Scientist: What is the target?

Colleague: A cyanobacterial holo-[acyl-carrier-protein] synthase, the enzyme that attaches phosphopantetheine to acyl carrier protein. The site is mostly helical, with an adjoining loop, and mixes hydrophobic and charged side chains.

Scientist: The target sequence is MIIDIQRQIYQSLSKSQAQNLGVVGQGIYLVEIDKFQMLRNILGESFEQRCFTEGERGHSFSGTRRLQFFAGRWAAKEAVVKAMERSRIPENSWLEIEIPKKATGEPSVLLTGEVKTIAQQLGIKRWLLSISHTSSYAVASAIALSS

The starting design, a 94-residue minibinder, is DKLIKMLYEAILEGLEIDPSDMTRSEYVLLRLLIEEDERQIEKAAGKKNVKEPRKALYYLRKYTKNVRDRKYKKAKKYQKKAKKLIKKLKKEAN

Modelled complex:
């Protein structure tokens, strides 16, 4: 499943990128949901506050849905960081990368602070982002585009 | 006690990662776990002997510092010391 998701993402990206767009970078990241749950249990409420914005925490999900939602957002933030692979992203940048939901329903990328400045220096104008999960994993793919 | 045992298990899982292959996310998560370890040690200070937990915390901090600085040979030295002591502490928490 994970390899198939990665392969599908790469196939789609290669076709689109070759034809039209300056790809600044791309990233894929997988989160093990059971491990993520353990970290949440250990770190408590402060974990969500340190890693997710107020906008991301403002939903009404609970239990398993809340766990899956945040695991997906975590995977998305890491995919965004990987897409900006120049390695100058600050260690505590989780709050400067927000993954809001568009009115059309799909996730999007909102950058603030230092991360926004770095993205502008890299020439990033927009993002393609997808998030998916199974009962065991959350996975995200991010593509940074110059146009 | 249950929380401390879970915390040590999570730290040990983070310490199984080769420091030269550690992703930014894995590094940040390990740093968060180490911060929580410090809070638990300070909460226990004055109530329990925290000498060995503080020693393990020192090794963990040296480990992450050397990983950050890409000094992987030094990092592996502290990784080994931290793993050994934290395994002992986890067993004692039972």
């Amino acid at each position: 499943m994970i390899i198939d998701i990665q392969r599908q993402i790469y196939q789609s990206l290669s076709k689109s990128q070759a034809q039209n767009l300056g790809v600044v970078g791309q990233g894929i990241y997988l989160v093990e949901i059971d491990k993520f749950q353990m970290l949440r249990n250990i770190l408590g409420e402060s974990f969500e506050q340190r890693c997710f914005t107020e906008g991301e925490r403002g939903h009404s999900f609970s239990g398993t849905r809340r766990l899956q939602f945040f695991a997906g957002r975590w995977a998305a933030k890491e995919a965004v960081v990987k897409a900006m692979e120049r390695s100058r992203i600050p260690e505590n940048s989780w709050l400067e990368i927000e993954i809001p939901k568009k009115a059309t329903g799909e996730p999007s990328v909102l950058l603030t602070g230092e991360v926004k400045t770095i993205a502008q220096q890299l020439g990033i104008k927009r993002w393609l982002l997808s998030i998916s999960h199974t009962s065991s994993y959350a996975v995200a793919s991010a593509i940074a585009l110059s146009s | 006690d249950k929380l401390i045992k879970m915390l040590y298990e999570a730290i040990l899982e983070g310490l199984e990662i080769d420091p030269s292959d550690m992703t930014r996310s894995e590094y940040v998560l390990l740093r968060l776990l180490i911060e929580e370890d410090e809070r638990q040690i300070e909460k226990a200070a004055g109530k329990k002997n925290v000498k060995e937990p503080r020693k393990a915390l020192y090794y963990l901090r040296k480990y992450t510092k050397n990983v950050r600085d890409r000094k992987y040979k030094k990092a592996k030295k502290y990784q080994k010391k931290a793993k050994k002591l934290i395994k002992k502490l986890k067993k004692e928490a039972n």

How do they meet?

Colleague: The binder's first helix rests on target Ile42, while its second runs across target Leu39, Leu43, Arg50, Trp74, Glu78, Glu91 and Trp94. All structures and effects of edits here are computed predictions, not measurements.

Scientist: Each candidate edits the binder and is compared with the baseline, the best design so far. Briefly, what do alanine 10 to histidine and glutamate 35 to asparagine together do to binding?

Colleague: They are predicted to impair it, and no reliable pose emerges. Ala10 grazes target Met38 and Ile42, and Glu35 forms a salt bridge with target Arg50. Added bulk or lost charge could be responsible.

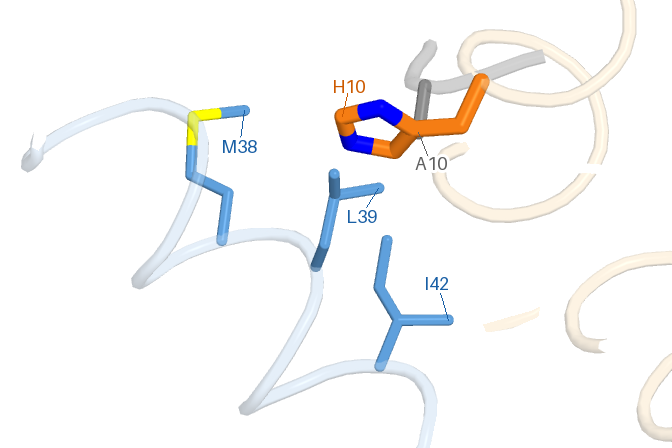
Alanine 10 to histidine near target Met38, Leu39 and Ile42, with the old side chain gray, the new one orange and target residues blue. These views use one predicted model apiece and draw its polar contacts as dashes; the description keeps to bonds found in a majority of the models.

Scientist: Is complex formation favoured or disfavoured by arginine 61 to glutamine?

Colleague: Neither, in the prediction, so the baseline stays. This position in the binder's third helix makes no lasting target contact with either side chain.

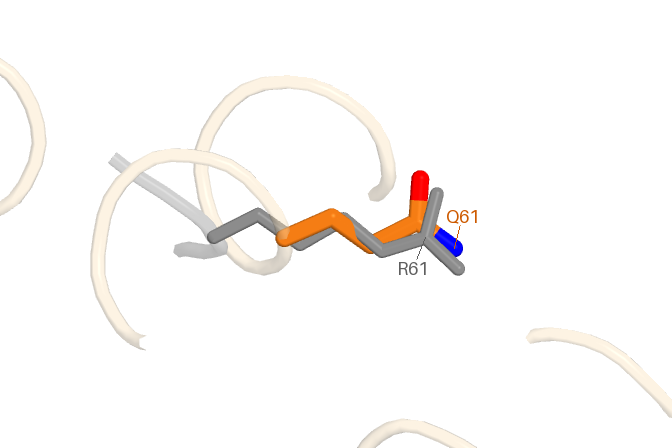
Arginine 61 to glutamine, with no target residue close enough to draw.

Scientist: Verdict on arginine 31 to proline?

Colleague: Predicted detrimental, with no dependable placement of the binder. Arg31 pairs with target Glu91. Proline removes that charge and lacks the backbone NH a helix needs, so it may also distort the main binding helix.

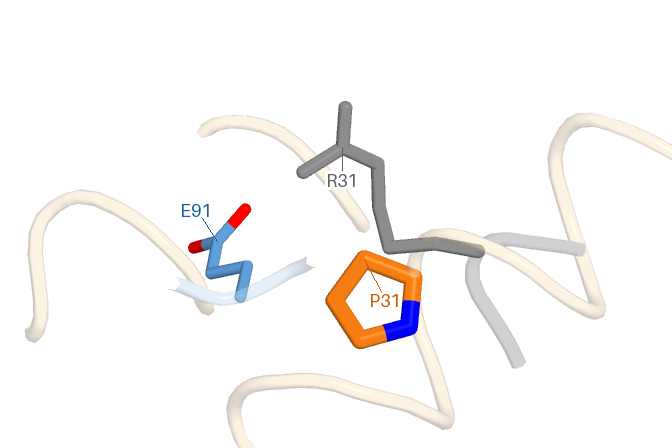
Arginine 31 to proline beside target Glu91, with the candidate laid onto the earlier design's pose.

Scientist: What does glutamate 36 to methionine do to binding?

Colleague: It impairs predicted binding and leaves the pose uncertain. Glu36 lies against target Leu43, which might seem to invite a hydrophobic replacement. That contact alone doesn't explain the loss.

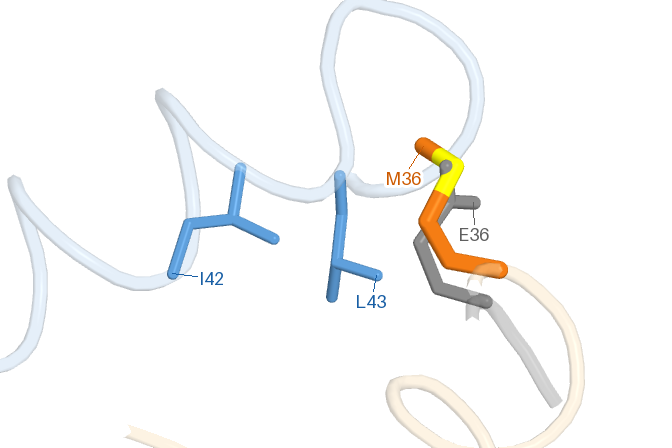
Glutamate 36 to methionine near target Ile42 and Leu43.

Scientist: Do serine 25 to glutamate and valine 28 to leucine together favour the complex?

Colleague: They are predicted to disfavour it, and no convincing pose remains. Ser25 sits against target Glu78, and Val28 against target Glu91 and Trp94. A new carboxylate could repel Glu78, though this pair cannot separate the edits.

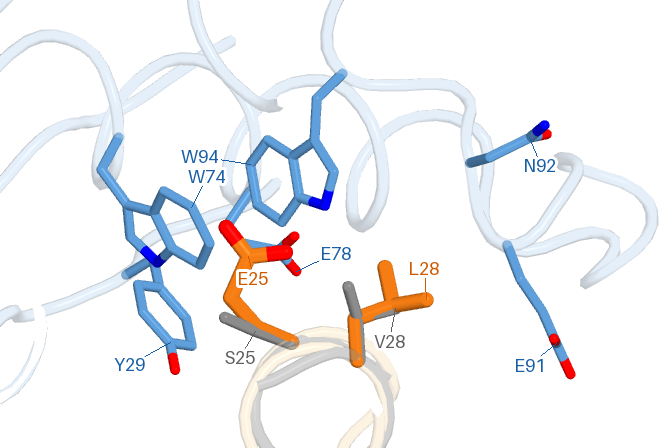
Serine 25 to glutamate and valine 28 to leucine near target Glu78, Glu91 and Trp94, with the candidate laid onto the earlier design's pose.

Scientist: Your verdict on leucine 32 to isoleucine?

Colleague: Detrimental in the model, which cannot place the binder confidently. Leu32 nestles against target Leu43 and Arg50. Isoleucine is as hydrophobic but branches closer to the backbone, so shape probably matters here.

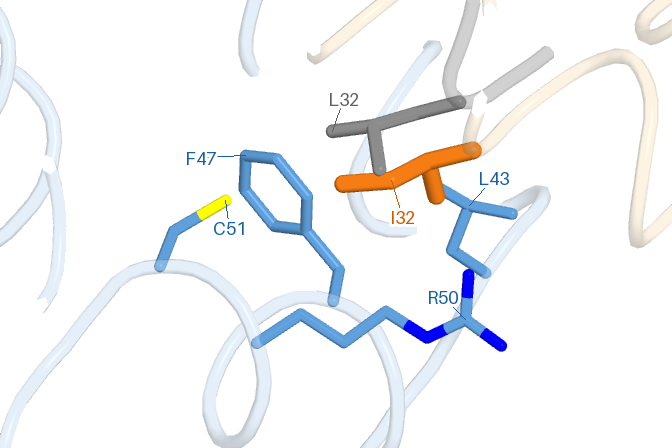
Leucine 32 to isoleucine among target Leu43, Phe47, Arg50 and Cys51.

Scientist: Alanine 10 to tryptophan, and binding?

Colleague: Predicted to suffer, again without a trustworthy pose. Where alanine just brushes target Met38 and Ile42, there may be no room for a large ring. That would fit the histidine candidate too.

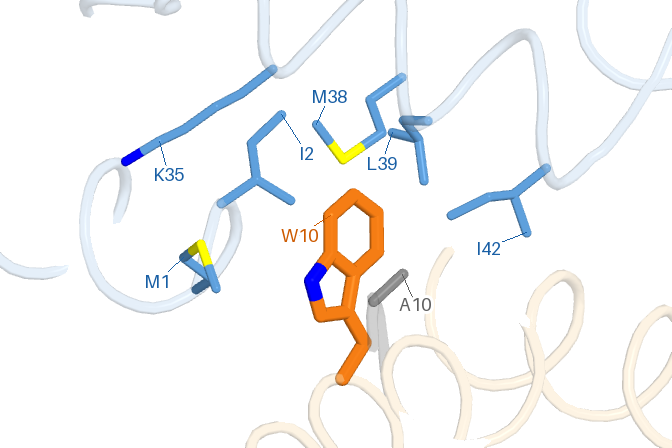
Alanine 10 to tryptophan near target Lys35, Met38, Leu39 and Ile42.

Scientist: Is the complex favoured by serine 25 to threonine with arginine 68 to glutamine?

Colleague: Its predicted formation is about unchanged. Thr25 keeps serine's contact with target Glu78, hydrogen-bonds to it and reaches target Trp94. Gln68 skims target Glu91, where arginine had no steady contact, and binder Arg70 nears the like-charged target Arg88. The starting design remains the baseline.

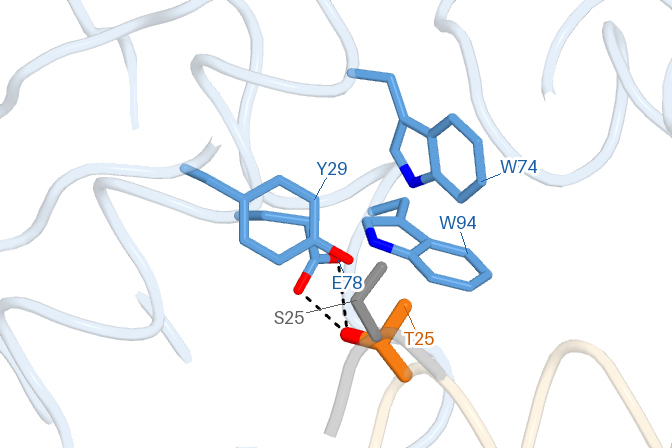
Serine 25 to threonine near target Tyr29, Trp74, Glu78 and Trp94.

Scientist: Verdict on glutamate 26 to asparagine with leucine 32 to methionine?

Colleague: Predicted beneficial, and this becomes the baseline. Asn26, like the glutamate, only brushes target Tyr29. Met32 keeps target Leu43 and Arg50 and adds Cys51 and Trp94, while binder Arg39 no longer sits close to Arg50. Methionine's flexible reach is a plausible cause, but either edit could contribute.

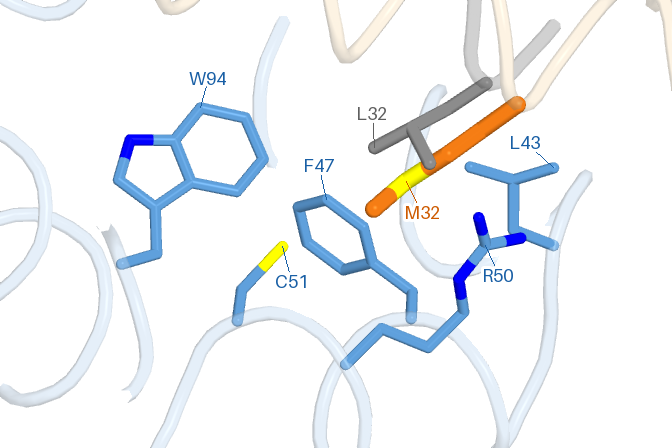
Leucine 32 to methionine among target Leu43, Phe47, Arg50, Cys51 and Trp94.

Scientist: How does serine 25 to alanine affect binding?

Colleague: It weakens it, by prediction. In this baseline Ser25 hydrogen-bonds to target Glu78 and touches Trp94. Alanine still touches both but loses the bond, which suggests the hydroxyl matters and fits the tolerated threonine.

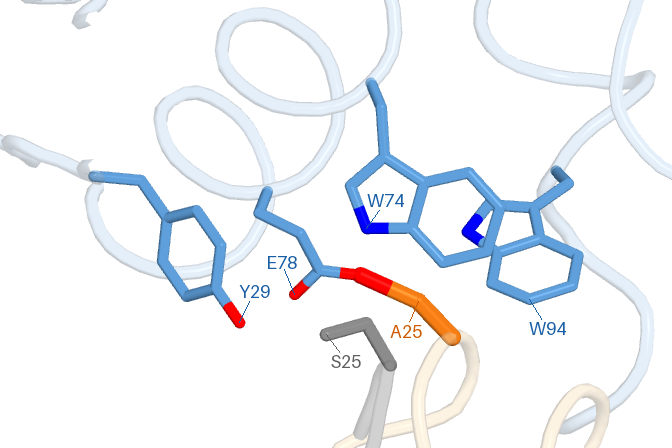
Serine 25 to alanine near target Trp74, Glu78 and Trp94.

Scientist: Is the complex favoured or disfavoured by alanine 10 to proline?

Colleague: Disfavoured, the model says. Proline presses on target Met38, Leu39 and Ile42, which alanine merely grazes. But binder Leu33 loses target Ile42, and binder Arg24 loses its hydrogen bond to the target's Glu91 backbone. Crowding or a bent first helix may shift the binder.

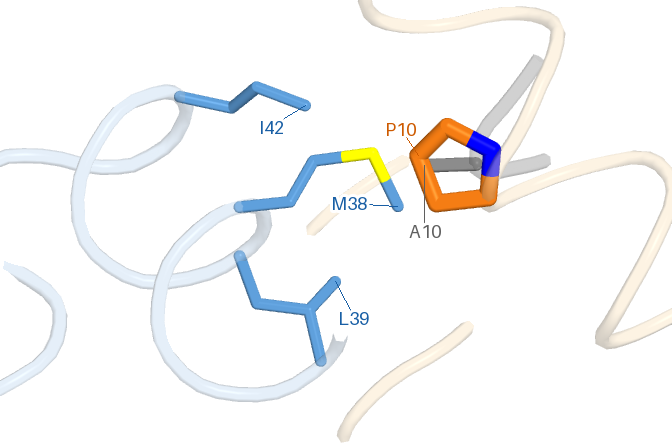
Alanine 10 to proline beside target Met38, Leu39 and Ile42.

Scientist: And the verdict on arginine 68 to aspartate?

Colleague: Neutral in the prediction, so it isn't kept. Arg68 hardly reaches target Glu91, and aspartate makes no steady contact. Even charge reversal seems tolerable this far out.

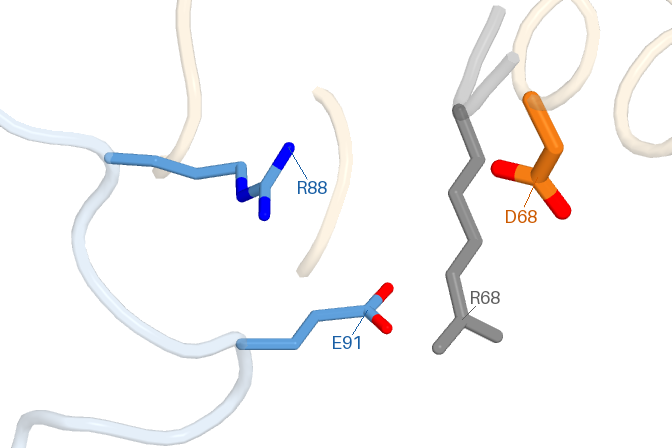
Arginine 68 to aspartate near target Arg88 and Glu91.

Scientist: What about binding with valine 28 to leucine alone?

Colleague: Little predicted effect, and valine stays. Both side chains rest on target Glu91 and Trp94, although binder Tyr27 slips off Glu91. This points to Glu25 as the trouble in the earlier pair, with the caveat that the baseline has since changed.

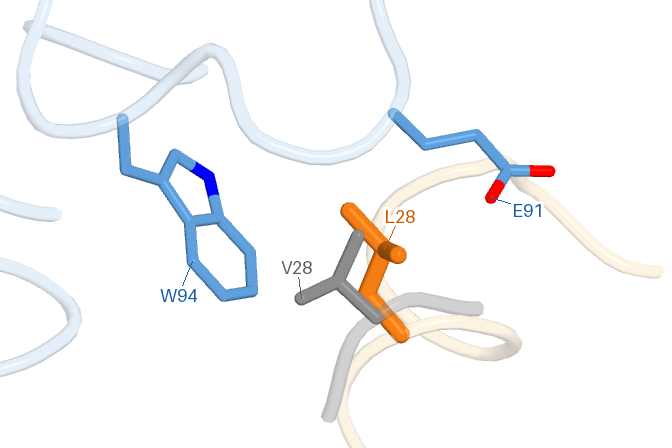
Valine 28 to leucine against target Glu91 and Trp94.

Scientist: Does asparagine 26 to isoleucine favour the complex?

Colleague: It is predicted to disfavour it strongly, leaving no credible pose. Asn26 has only a glancing contact with target Tyr29, which doesn't explain so large a loss. The position may need a polar side chain, as both glutamate and asparagine are.

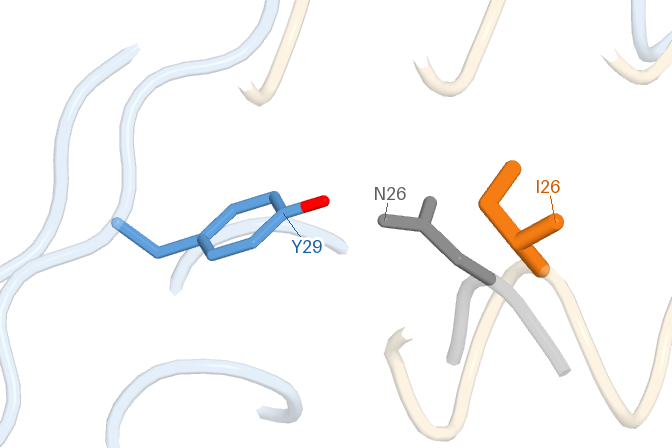
Asparagine 26 to isoleucine beside target Tyr29.

Scientist: Verdict on valine 28 to isoleucine with methionine 32 to leucine?

Colleague: Predicted detrimental. Ile28 keeps target Glu91 and Trp94. Leu32 keeps target Leu43 and Arg50 and picks up Phe47, but gives up Cys51 and Trp94. Binder Arg24 also trades contact with target Glu91 for Val81. This is consistent with methionine fitting better, without isolating it.

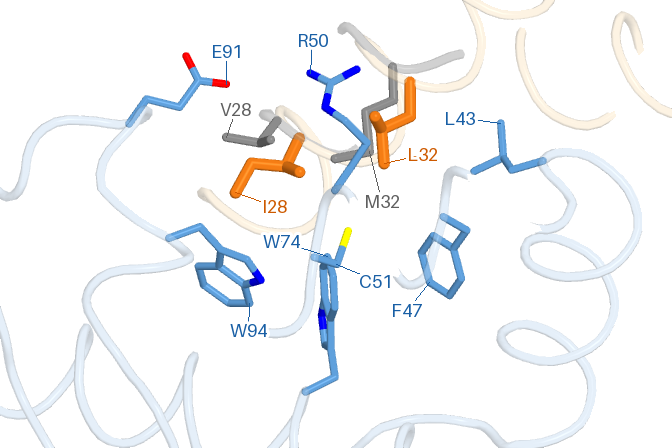
Methionine 32 to leucine and valine 28 to isoleucine near target Leu43, Phe47, Arg50, Cys51, Glu91 and Trp94.

Scientist: Briefly, glutamate 36 to aspartate and binding?

Colleague: Predicted to be impaired, with the pose in doubt. Glu36 now only lightly touches target Ile42 and Leu43. Aspartate keeps the charge but is shorter and less suited to helices. Since methionine also fares worse, length and charge may both matter, though the contacts don't show why.

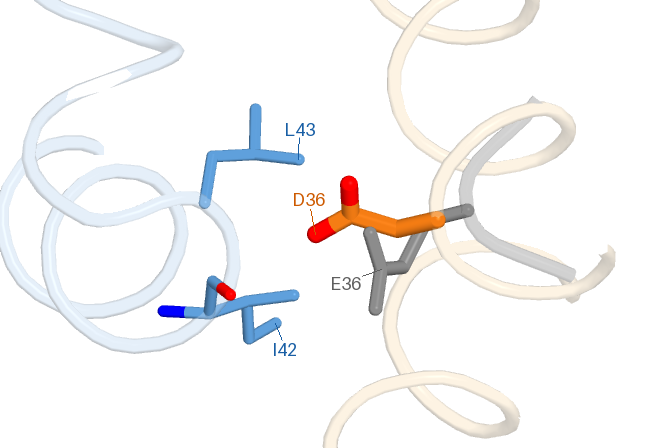
Glutamate 36 to aspartate near target Ile42 and Leu43.

Scientist: Is complex formation favoured or disfavoured by arginine 24 to phenylalanine?

Colleague: Strongly favoured in the prediction, giving a new baseline. Arg24 lies along target Ile89, Pro90 and Glu91, hydrogen-bonding to that loop's backbone. Phe24 gives up those bonds and settles among target Val81, Arg86, Ile89, Glu91 and Trp94, a largely hydrophobic setting that probably suits a ring better.

The backbones of binder Phe24 and Ser25 now hydrogen-bond to target Glu78, and binder Thr23 touches it too. Binder Arg68 gains contact with target Glu91 as Val28 loses it, and Leu33 leaves target Ile42.

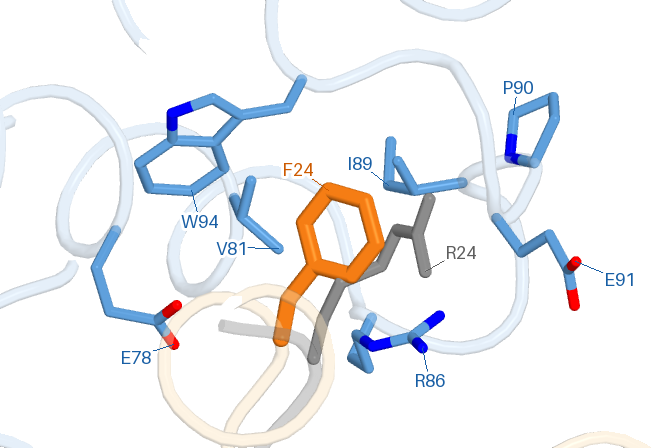
Arginine 24 to phenylalanine among target Glu78, Val81, Arg86, Ile89, Pro90, Glu91 and Trp94.

Scientist: Verdict on leucine 29 to alanine?

Colleague: Predicted beneficial, and it is carried forward. Leu29 contacts target Leu39, Phe47 and Trp74. Alanine keeps Leu39 and Trp74, and binder Leu33 regains target Ile42, so less bulk may let the helix seat better. Binder Phe24 loses target Arg86, while binder Arg70 moves from target Arg86 and Ser87 toward Arg88.

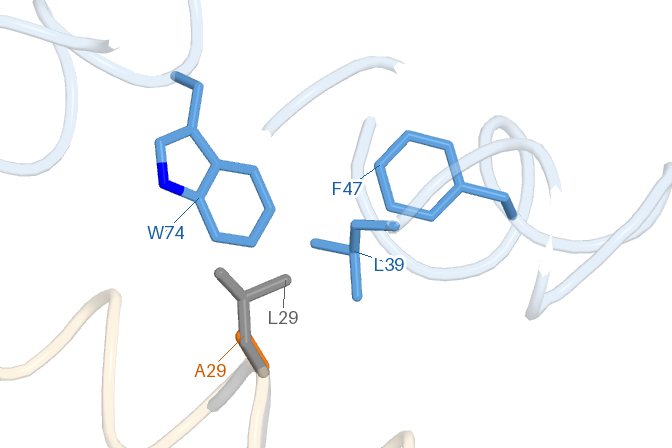
Leucine 29 to alanine near target Leu39, Phe47 and Trp74.

Scientist: Which design is best overall?

Colleague: That one, carrying Phe24, Asn26, Ala29 and Met32. It is predicted to bind far better than the start, with a confidently modelled interface. Its sequence is DKLIKMLYEAILEGLEIDPSDMTFSNYVALRMLIEEDERQIEKAAGKKNVKEPRKALYYLRKYTKNVRDRKYKKAKKYQKKAKKLIKKLKKEAN

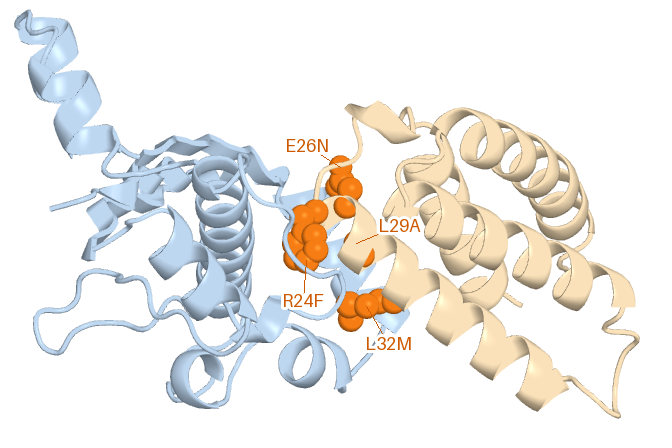
The whole final complex, with the target pale blue, the binder pale orange and side chains that differ from the start as orange spheres.

Scientist: So what does this target want from a binder?

Colleague: The predictions favour an interface carried by the binder's second helix. They favour an aromatic ring at 24 against target Val81, Ile89 and Trp94, a small hydroxyl at 25 for target Glu78, and a modest hydrophobic side chain at 28 on Trp94. Position 29 does best small, beside target Leu39 and Trp74, and 32 appears to suit flexible methionine against target Leu43, Phe47, Arg50 and Cys51.

Around that core, the best model has binder Leu3, Met6, Leu7 and Leu33 covering target Ile42. Binder Arg31 and Arg68 pair with target Glu91, binder Glu35 with target Arg50, and binder Glu13 with target Lys35, though these pairings' separate contributions are unresolved. Position 61 seems indifferent, as does 68 in the earlier baselines.

The predictions favour keeping alanine at 10, a polar residue at 26 and glutamate at 36. They argue against proline in the contacting helices, bulk at 10, isoleucine at 26 or 32 and, less certainly, a negative charge at 25.